Changing a minibinder against an L-asparaginase domain protein

The target is a protein containing an L-asparaginase N-terminal domain, and the sequence used here may be only one domain of it. The binding site is a patch of helices and adjoining loops, with charged and polar side chains set among a few aromatic and aliphatic ones.

Target sequence: MENKRIQILLTGGTIDAQWDGKLDTAVVNEHSAVPDYFKKLILYAEVDFAEVCMKDSRNLKQEDIKKLLELVEKSPYDKIIITHGTYTMPDTAKYLKANLVRRDQTIVLTGSMVPLSGFWNSDAPFNLGYAVAKVESLPPGIYLCMNGRTFNPDEVAKNLSEGKYYSVFEREQ

The starting binder is a helical miniprotein of 63 residues: QRNMSDLEWAQRELYKEFLRLKESGHPEAKEETREKAENLARFLNDEEEEVLYAMAEELVGQL

The two are predicted to dock like this:
């Protein structure tokens, strides 16, 4: 009786940030708040956590991405969620799609526009819940799940003015 | 099943975005092309990054 096990790989991004008054900006935390959030939930699935790094996606480096790729390739899990900053999440998804040898995994990248901790109006709980549902139901492949939509890596683009992803094949309305 | 370098991958992704921006007549195509290069450079080492930025400026010059 497997298929109840999900691995969440943590890279940082706004989902794991907080406001820093000295810098007048959001700063990614030293450690993720996502595991503690999940521990407070009653879930039927077992969830495993591993921190890859804790960075804003604009600060990710080649070695971080290579480590992420290796962890996915060697993972004992076939259902993987990656929490990631929204800015370069599409590029990370495309990189994984281009470089993964395994074909048996369902991989969902997600994040949030508002930090998980300290914000009652965060989109993080919604996006995490959506990602859990989609990683359980989608066929093997790599997906971005944000704002209640699921995107293929090759179709996604970000609308900076609205903070949303869209499909380049659909064009924004 | 990739059998290309990270630089080759990044160059292809940059070119795809450039073409999309050019063909759509995007009003900020130059800025968006440079931004895409900055995003992709994070997957590269310093030497590869310099090559990608040079490509980005050549593409911007076509806009």
């Amino acid at each position: 009786m497997e298929n109840k096990r999900i691995q969440i790989l943590l890279t940082g991004g706004t989902i794991d940030a907080q406001w820093d008054g000295k810098l007048d900006t959001a700063v990614v935390n030293e450690h993720s708040a996502v595991p503690d959030y999940f521990k407070k939930l009653i879930l039927y699935a077992e969830v495993d956590f591993a921190e890859v790094c804790m960075k804003d996606s604009r600060n990710l480096k080649q070695e971080d991405i290579k480590k992420l790729l290796e962890l996915v390739e060697k993972s004992p899990y076939d259902k993987i969620i990656i929490t990631h900053g929204t800015y370069t999440m599409p590029d990370t998804a495309k990189y994984l799609k281009a470089n993964l040898v395994r074909r048996d995994q369902t991989i969902v990248l997600t994040g949030s526009m508002v930090p998980l901790s300290g914000f009652w109006n965060s989109d993080a709980p919604f996006n995490l819940g959506y990602a859990v549902a989609k990683v359980e139901s989608l066929p093997p492949g790599i997906y971005l799940c944000m704002n209640g939509r699921t995107f293929n890596p090759d179709e996604v683009a970000k609308n900076l003015s609205e903070g949303k992803y869209y499909s380049v094949f659909e064009r924004e309305q | 099943q990739r059998n290309m370098s990270d630089l080759e991958w990044a160059q292809r992704e940059l070119y795809k975005e450039f073409l999309r921006l050019k063909e759509s007549g995007h009003p900020e195509a130059k800025e968006e092309t440079r931004e895409k290069a900055e995003n992709l450079a994070r997957f590269l080492n310093d030497e590869e990054e310099e090559v990608l930025y040079a490509m980005a400026e050549e593409l911007v010059g076509q806009l």

In the starting model, F43 on the binder's second helix rests against target I65, D91, T92 and Y95. From the first helix, binder D6 and W9 also meet target Y95. All structures and shifts in binding described here come from computation, not from experiment. Each mutant is made from, and compared with, the best design so far, called the reference.

The first mutant, E35L+R42K+E48R, is predicted to bind far more weakly than the starting design. In the reference, binder E35 lies against target Y87 and hydrogen bonds to it. Binder R42 leans on target R58 and bonds to its backbone, while binder E48 only grazes target Q62. The mutant cannot be placed on the target with confidence, so its new contacts are unknown and no single change can be blamed. The starting design remains the reference.

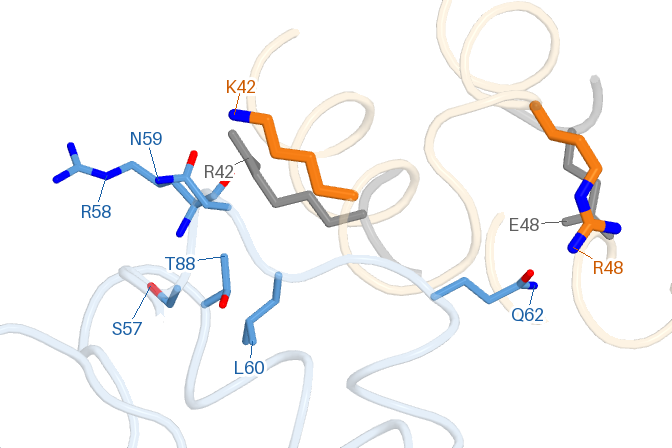
R42K and E48R overlaid on the reference pose near target R58, L60 and Q62, with old side chains in gray, new ones in orange and target residues in blue. Here and below, any dashes link polar atoms that lie close in one sampled model; the description keeps to bonds found in a majority of the models.

With F43Y+E48I, computed binding goes down sharply. Besides its ring contacts, binder F43 makes a backbone hydrogen bond to target Q62. Tyrosine adds only a hydroxyl, but in a snug site that group needs both room and a polar partner. It may find neither, although the mutant has no reliable pose and E48I could also contribute.

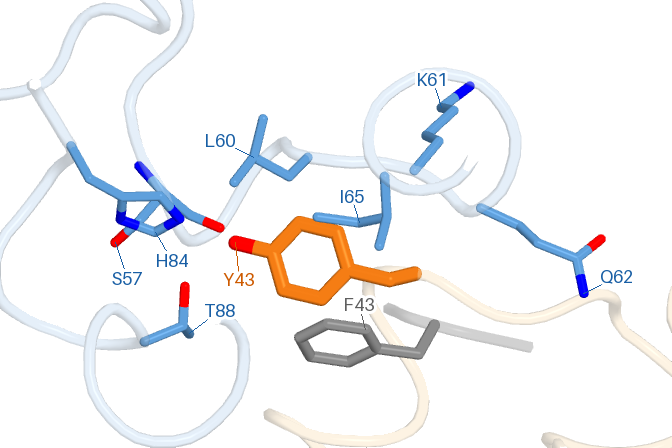
F43Y overlaid on the reference pose, with target L60, Q62, I65, H84 and T88.

K36R+N39Q+L40A underperforms in silico by a wide margin. In the reference, binder K36 forms a salt bridge with target D91, despite the like charge of target K94 nearby. Binder N39 sits against target Y87 and T88, and binder L40 brushes D91. Arginine and glutamine keep the original chemistry but are larger, which may spoil the fit, while alanine could leave the helix less well supported. No dependable complex emerges to distinguish these ideas.

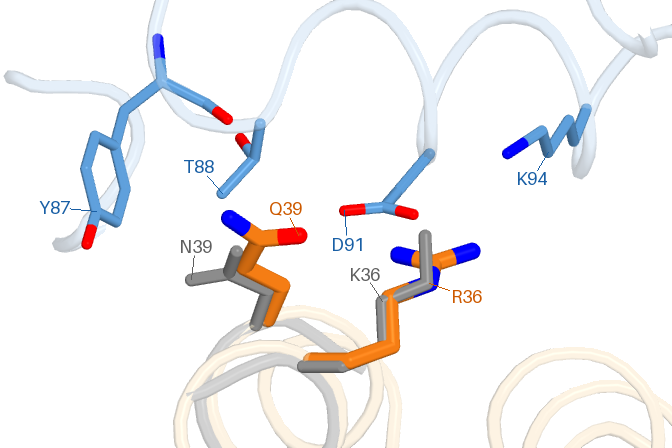
N39Q and K36R superimposed on the reference pose beside target Y87, T88, D91 and K94.

For D6M+N45S, predicted affinity is much lower. Binder D6 normally hydrogen bonds to target Q62 and Y95 and pairs its charge with target K66, whereas binder N45, in a loop, hardly reaches Q62. Methionine is uncharged and a poor hydrogen bond partner. Loss of the aspartate's network is therefore a plausible cause, though the mutant's placement is uncertain and the two changes are not separated.

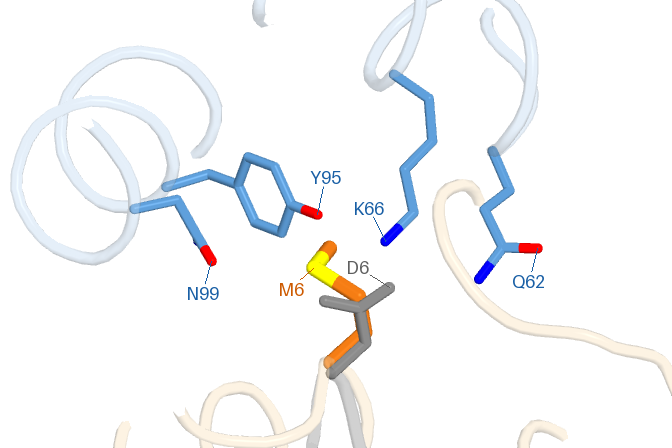
D6M set on the reference pose among target Q62, K66, Y95 and N99.

The changes W9V+E13N+R42Y make the modelled interaction far weaker. Binder W9 spreads its broad ring against target K94 and Y95, and binder E13 lightly touches K94. Valine is probably too small to cover that surface, and a rigid tyrosine may fit poorly where binder R42 follows target R58. With no trustworthy pose for the mutant, both explanations remain inferences.

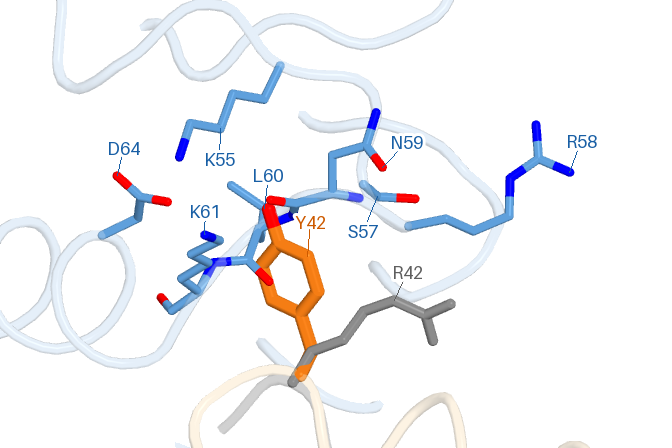
R42Y overlaid on the reference pose near target S57, R58, N59, L60 and K61.

D6N+E32D+F43T is predicted to bind much more weakly. Binder E32 makes only glancing contact with target L160, but the other two positions both engage target Y95. Asparagine at binder position 6 gives up the charge that pairs with target K66, and threonine at 43 replaces a large ring with a short, branched group. Either loss might explain why the model finds no convincing arrangement.

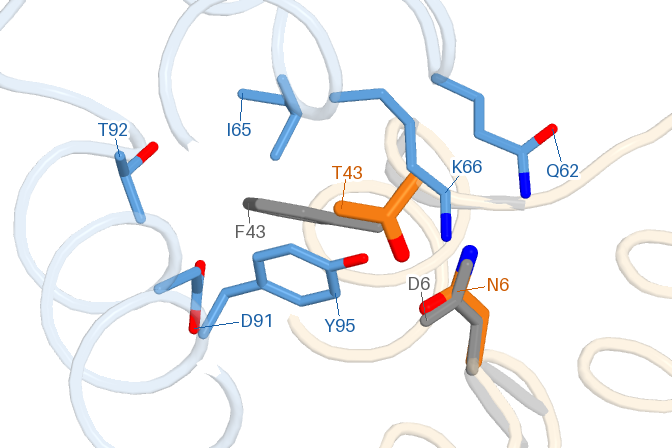
F43T and D6N placed on the reference pose, with target Q62, I65, K66, T92 and Y95.

Computed binding goes down with E35T+N45L+E48D, though less steeply than for the preceding mutants. In the reference, binder E35 bonds to target Y87, and binder N45 and E48 lie at the fringe of target Q62. Threonine and aspartate favor helices less than glutamate does, so the cost could lie partly in the binder's own shape. The new contacts cannot be assigned, and the reference stays the same.

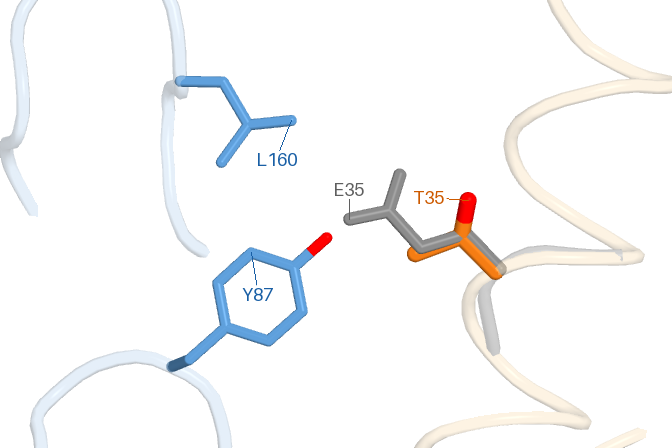
E35T superimposed on the reference pose beside target Y87 and L160.

R20Q+E32Q+R42K leaves predicted affinity about unchanged. The two glutamines hold no lasting contact, where binder R20 met target V168 and binder E32 skimmed target L160. Binder K42 still lies against target R58 and keeps the main-chain hydrogen bond with target Q62, but loses the bond to the R58 backbone. The lost contacts thus appear dispensable, and R42K alone seems unlikely to explain the first mutant's result. These changes are not carried forward.

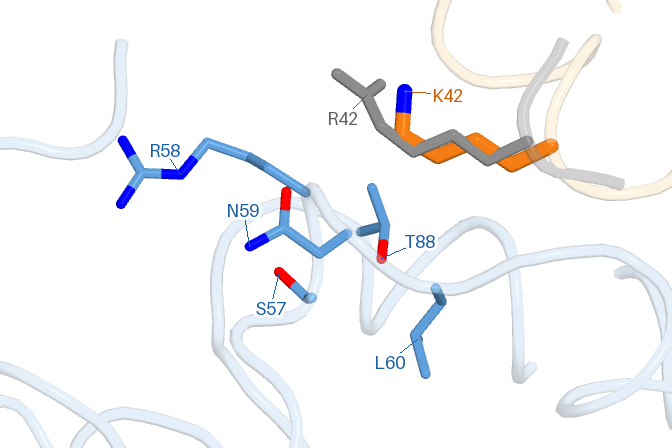
R42K beside target S57, R58, N59, L60 and T88.

With S24N+F43H, the modelled interaction gets much weaker. Binder S24 has no persistent contact with the target, which directs suspicion toward position 43. Histidine keeps a flat ring but is smaller and more polar than phenylalanine, and probably suits the surface of target I65 and Y95 less well. The mutant's position on the target is unresolved.

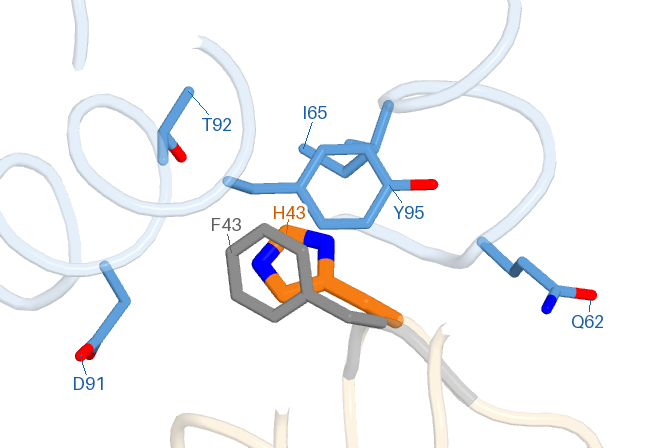
F43H overlaid on the reference pose among target Q62, I65, D91, T92 and Y95.

R2Y+F43P+N45S greatly underperforms the reference in silico. Binder R2, in the opening loop, lies against target A98 and N99 and hydrogen bonds to the latter, an arrangement tyrosine may not reproduce. Proline at binder position 43 removes the aromatic ring and constrains a backbone that bonds to target Q62. That looks the more disruptive change, but there is no credible pose to confirm it.

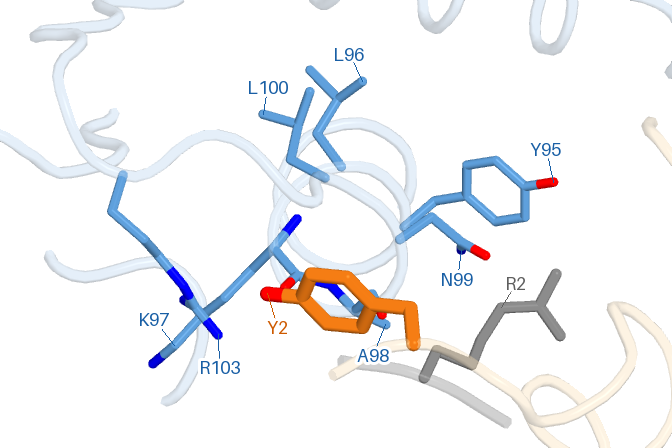
R2Y set on the reference pose near target Y95, A98, N99 and R103.

Predicted affinity is far lower for E13D+E32Y+R42E. Binder E13 and E32 make only marginal contacts in the reference, while binder R42 donates a hydrogen bond to the backbone of target R58. A glutamate side chain cannot donate such a bond, and its negative charge may sit poorly near backbone carbonyls. This reading is tentative, since the mutant has no well-defined placement.

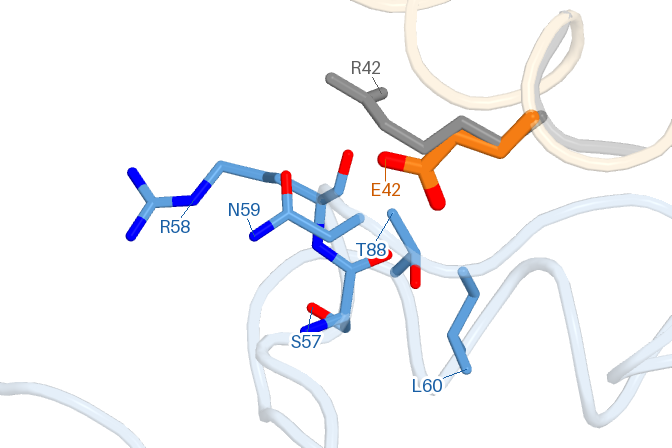
R42E placed on the reference pose beside target S57, R58, N59 and L60.

For R2I+F43Q+N45S, computed binding falls steeply. Isoleucine has no side-chain donor to replace the bond from binder R2 to target N99, and glutamine puts a flexible, polar group where binder F43 meets target I65 and Y95. Each change seems mismatched to its surroundings, although the model cannot settle where the new side chains go.

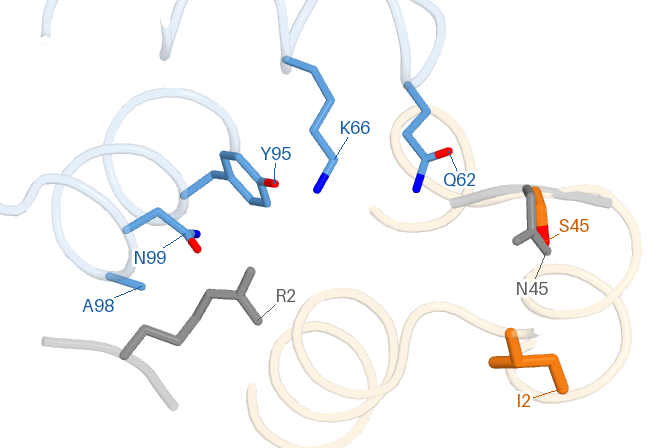
R2I and N45S overlaid on the reference pose, with target Q62, K66, Y95, A98 and N99.

L40F+R42E is predicted to bind far more weakly. Binder L40 only just reaches target D91, and a bulkier ring there could crowd the interface or the binder's own helices. Glutamate again replaces the binder arginine next to target R58, and again no reliable complex results. The repetition suggests that glutamate is unwelcome at 42, without isolating its effect.

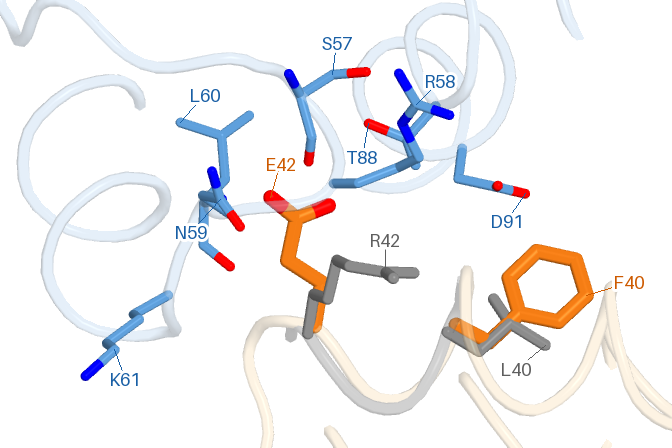
R42E and L40F superimposed on the reference pose near target R58, L60, K61, T88 and D91.

The pair N39L+R42Q makes the modelled interaction much weaker. Leucine removes the polar amide that binder N39 holds against target Y87 and T88, and glutamine alters the binder side chain facing target R58. Glutamine can still donate hydrogen bonds, and the mutant's pose is doubtful, so the contacts give no clear cause. The starting design is still the reference.

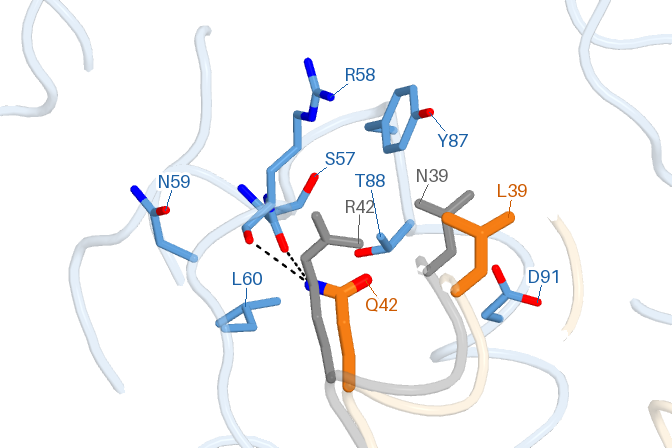
R42Q and N39L with target R58, L60, Y87, T88 and D91.

E32R+L44V is predicted to bind far more tightly. Binder R32 has no stable target contact in this model, and binder V44, in the loop after the second helix, grazes target Q62 just as leucine did. The visible shift is at binder R42, whose hydrogen bond moves from the backbone of target R58 to that of target L60. It now also rests on L60, though this brings it near the like charge of target K61. A subtle adjustment of the loop or a more favorable overall charge might be responsible, but the direct contacts do not explain so large a gain. This mutant becomes the reference.

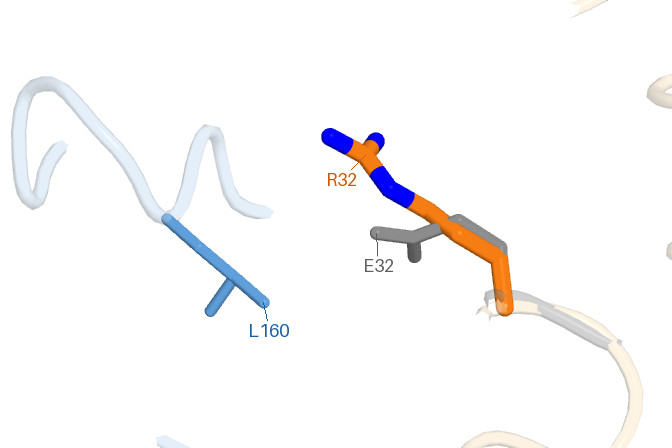
E32R shown with target L160.

Adding R20P+E35N+R42S gives a mutant that outperforms the new reference in silico. Binder P20 gives up a faint contact with target V168, and binder N35 no longer holds target Y87. Binder S42 keeps the contact with target L60, the hydrogen bond to its backbone and the main-chain bond with target Q62. It loses contact with target R58 but no longer places a positive charge near target K61. Keeping the bonds while shedding that repulsion is a plausible benefit, although the three changes are tested only together. All three are carried forward.

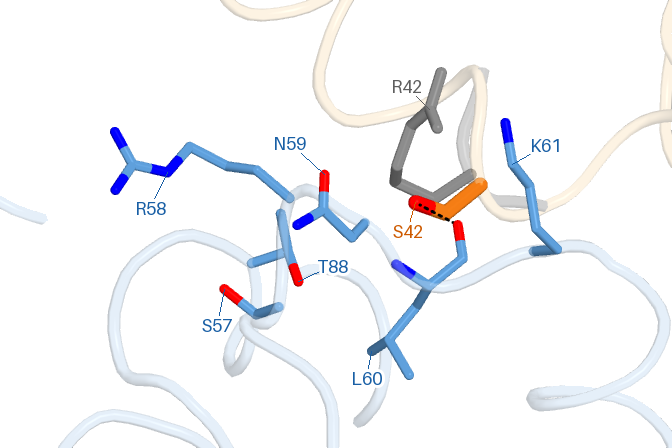
R42S beside target S57, R58, L60, K61 and T88.

With F43W+V44I, computed binding drops far below that of the updated reference. Binder F43 still sits among target I65, D91, T92 and Y95 in the reference, with binder V44 at the edge of target Q62. Both replacements add bulk, and tryptophan may be too large for the space that phenylalanine fills. The mutant cannot be positioned reliably, and neither change is kept.

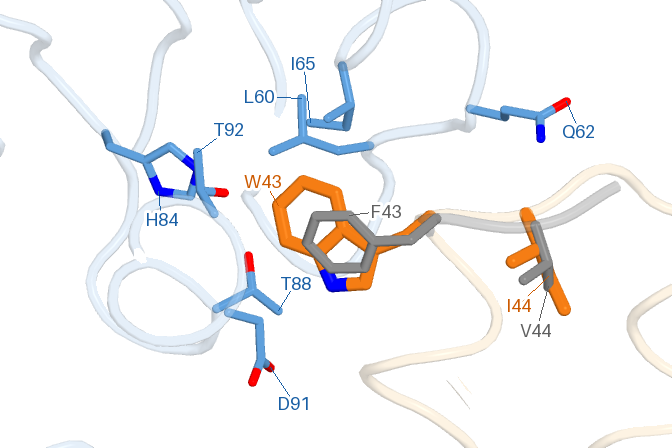
F43W and V44I among target L60, Q62, I65, T88, D91 and T92.

The best design overall is R20P+E32R+E35N+R42S+L44V, with a confidently modelled interface and a predicted affinity far higher than that of the starting design.

Final sequence: QRNMSDLEWAQRELYKEFLPLKESGHPEAKERTRNKAENLASFVNDEEEEVLYAMAEELVGQL

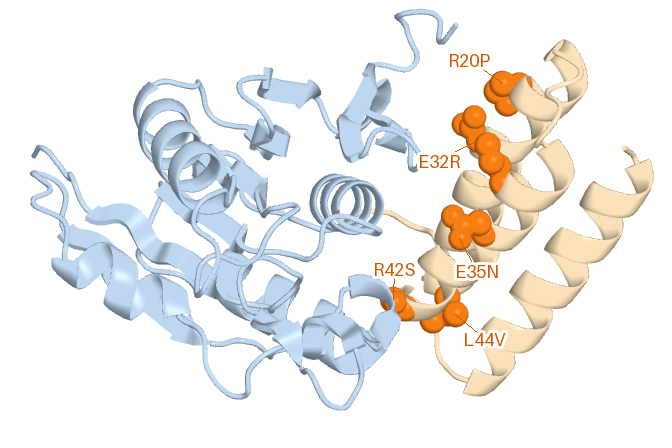
The whole final complex, with the target in pale blue, the binder in pale orange and the side chains that differ from the start as orange spheres.

The predictions favor a binder built around phenylalanine at position 43, set against target I65, D91, T92 and Y95. Every mutant that replaces it, whether with a larger, smaller or more polar residue, has much lower computed binding, although each carries other changes too. Beside it, the favored design keeps a broad aromatic residue, W9, on target K94 and Y95, and a short acidic one, D6, bonded to target Q62, K66 and Y95.

Around this center, the final model pairs complementary charges: binder K36 with target D91, binder E13 with target K94, and binder R32 with target E172, a bridge not seen when R32 is first introduced. Binder N39 rests on target T88, while binder Q1 meets target V101 and binder R2 engages target A98 and N99. At binder position 42, the best design uses a small, neutral serine to bond to the backbone of target L60.

Contacts from binder positions 20 and 35 appear optional. On the evidence of these combined changes, the predictions argue against replacing F43, removing the charge of D6, shrinking W9, enlarging N39, or putting glutamate, glutamine or tyrosine at binder position 42.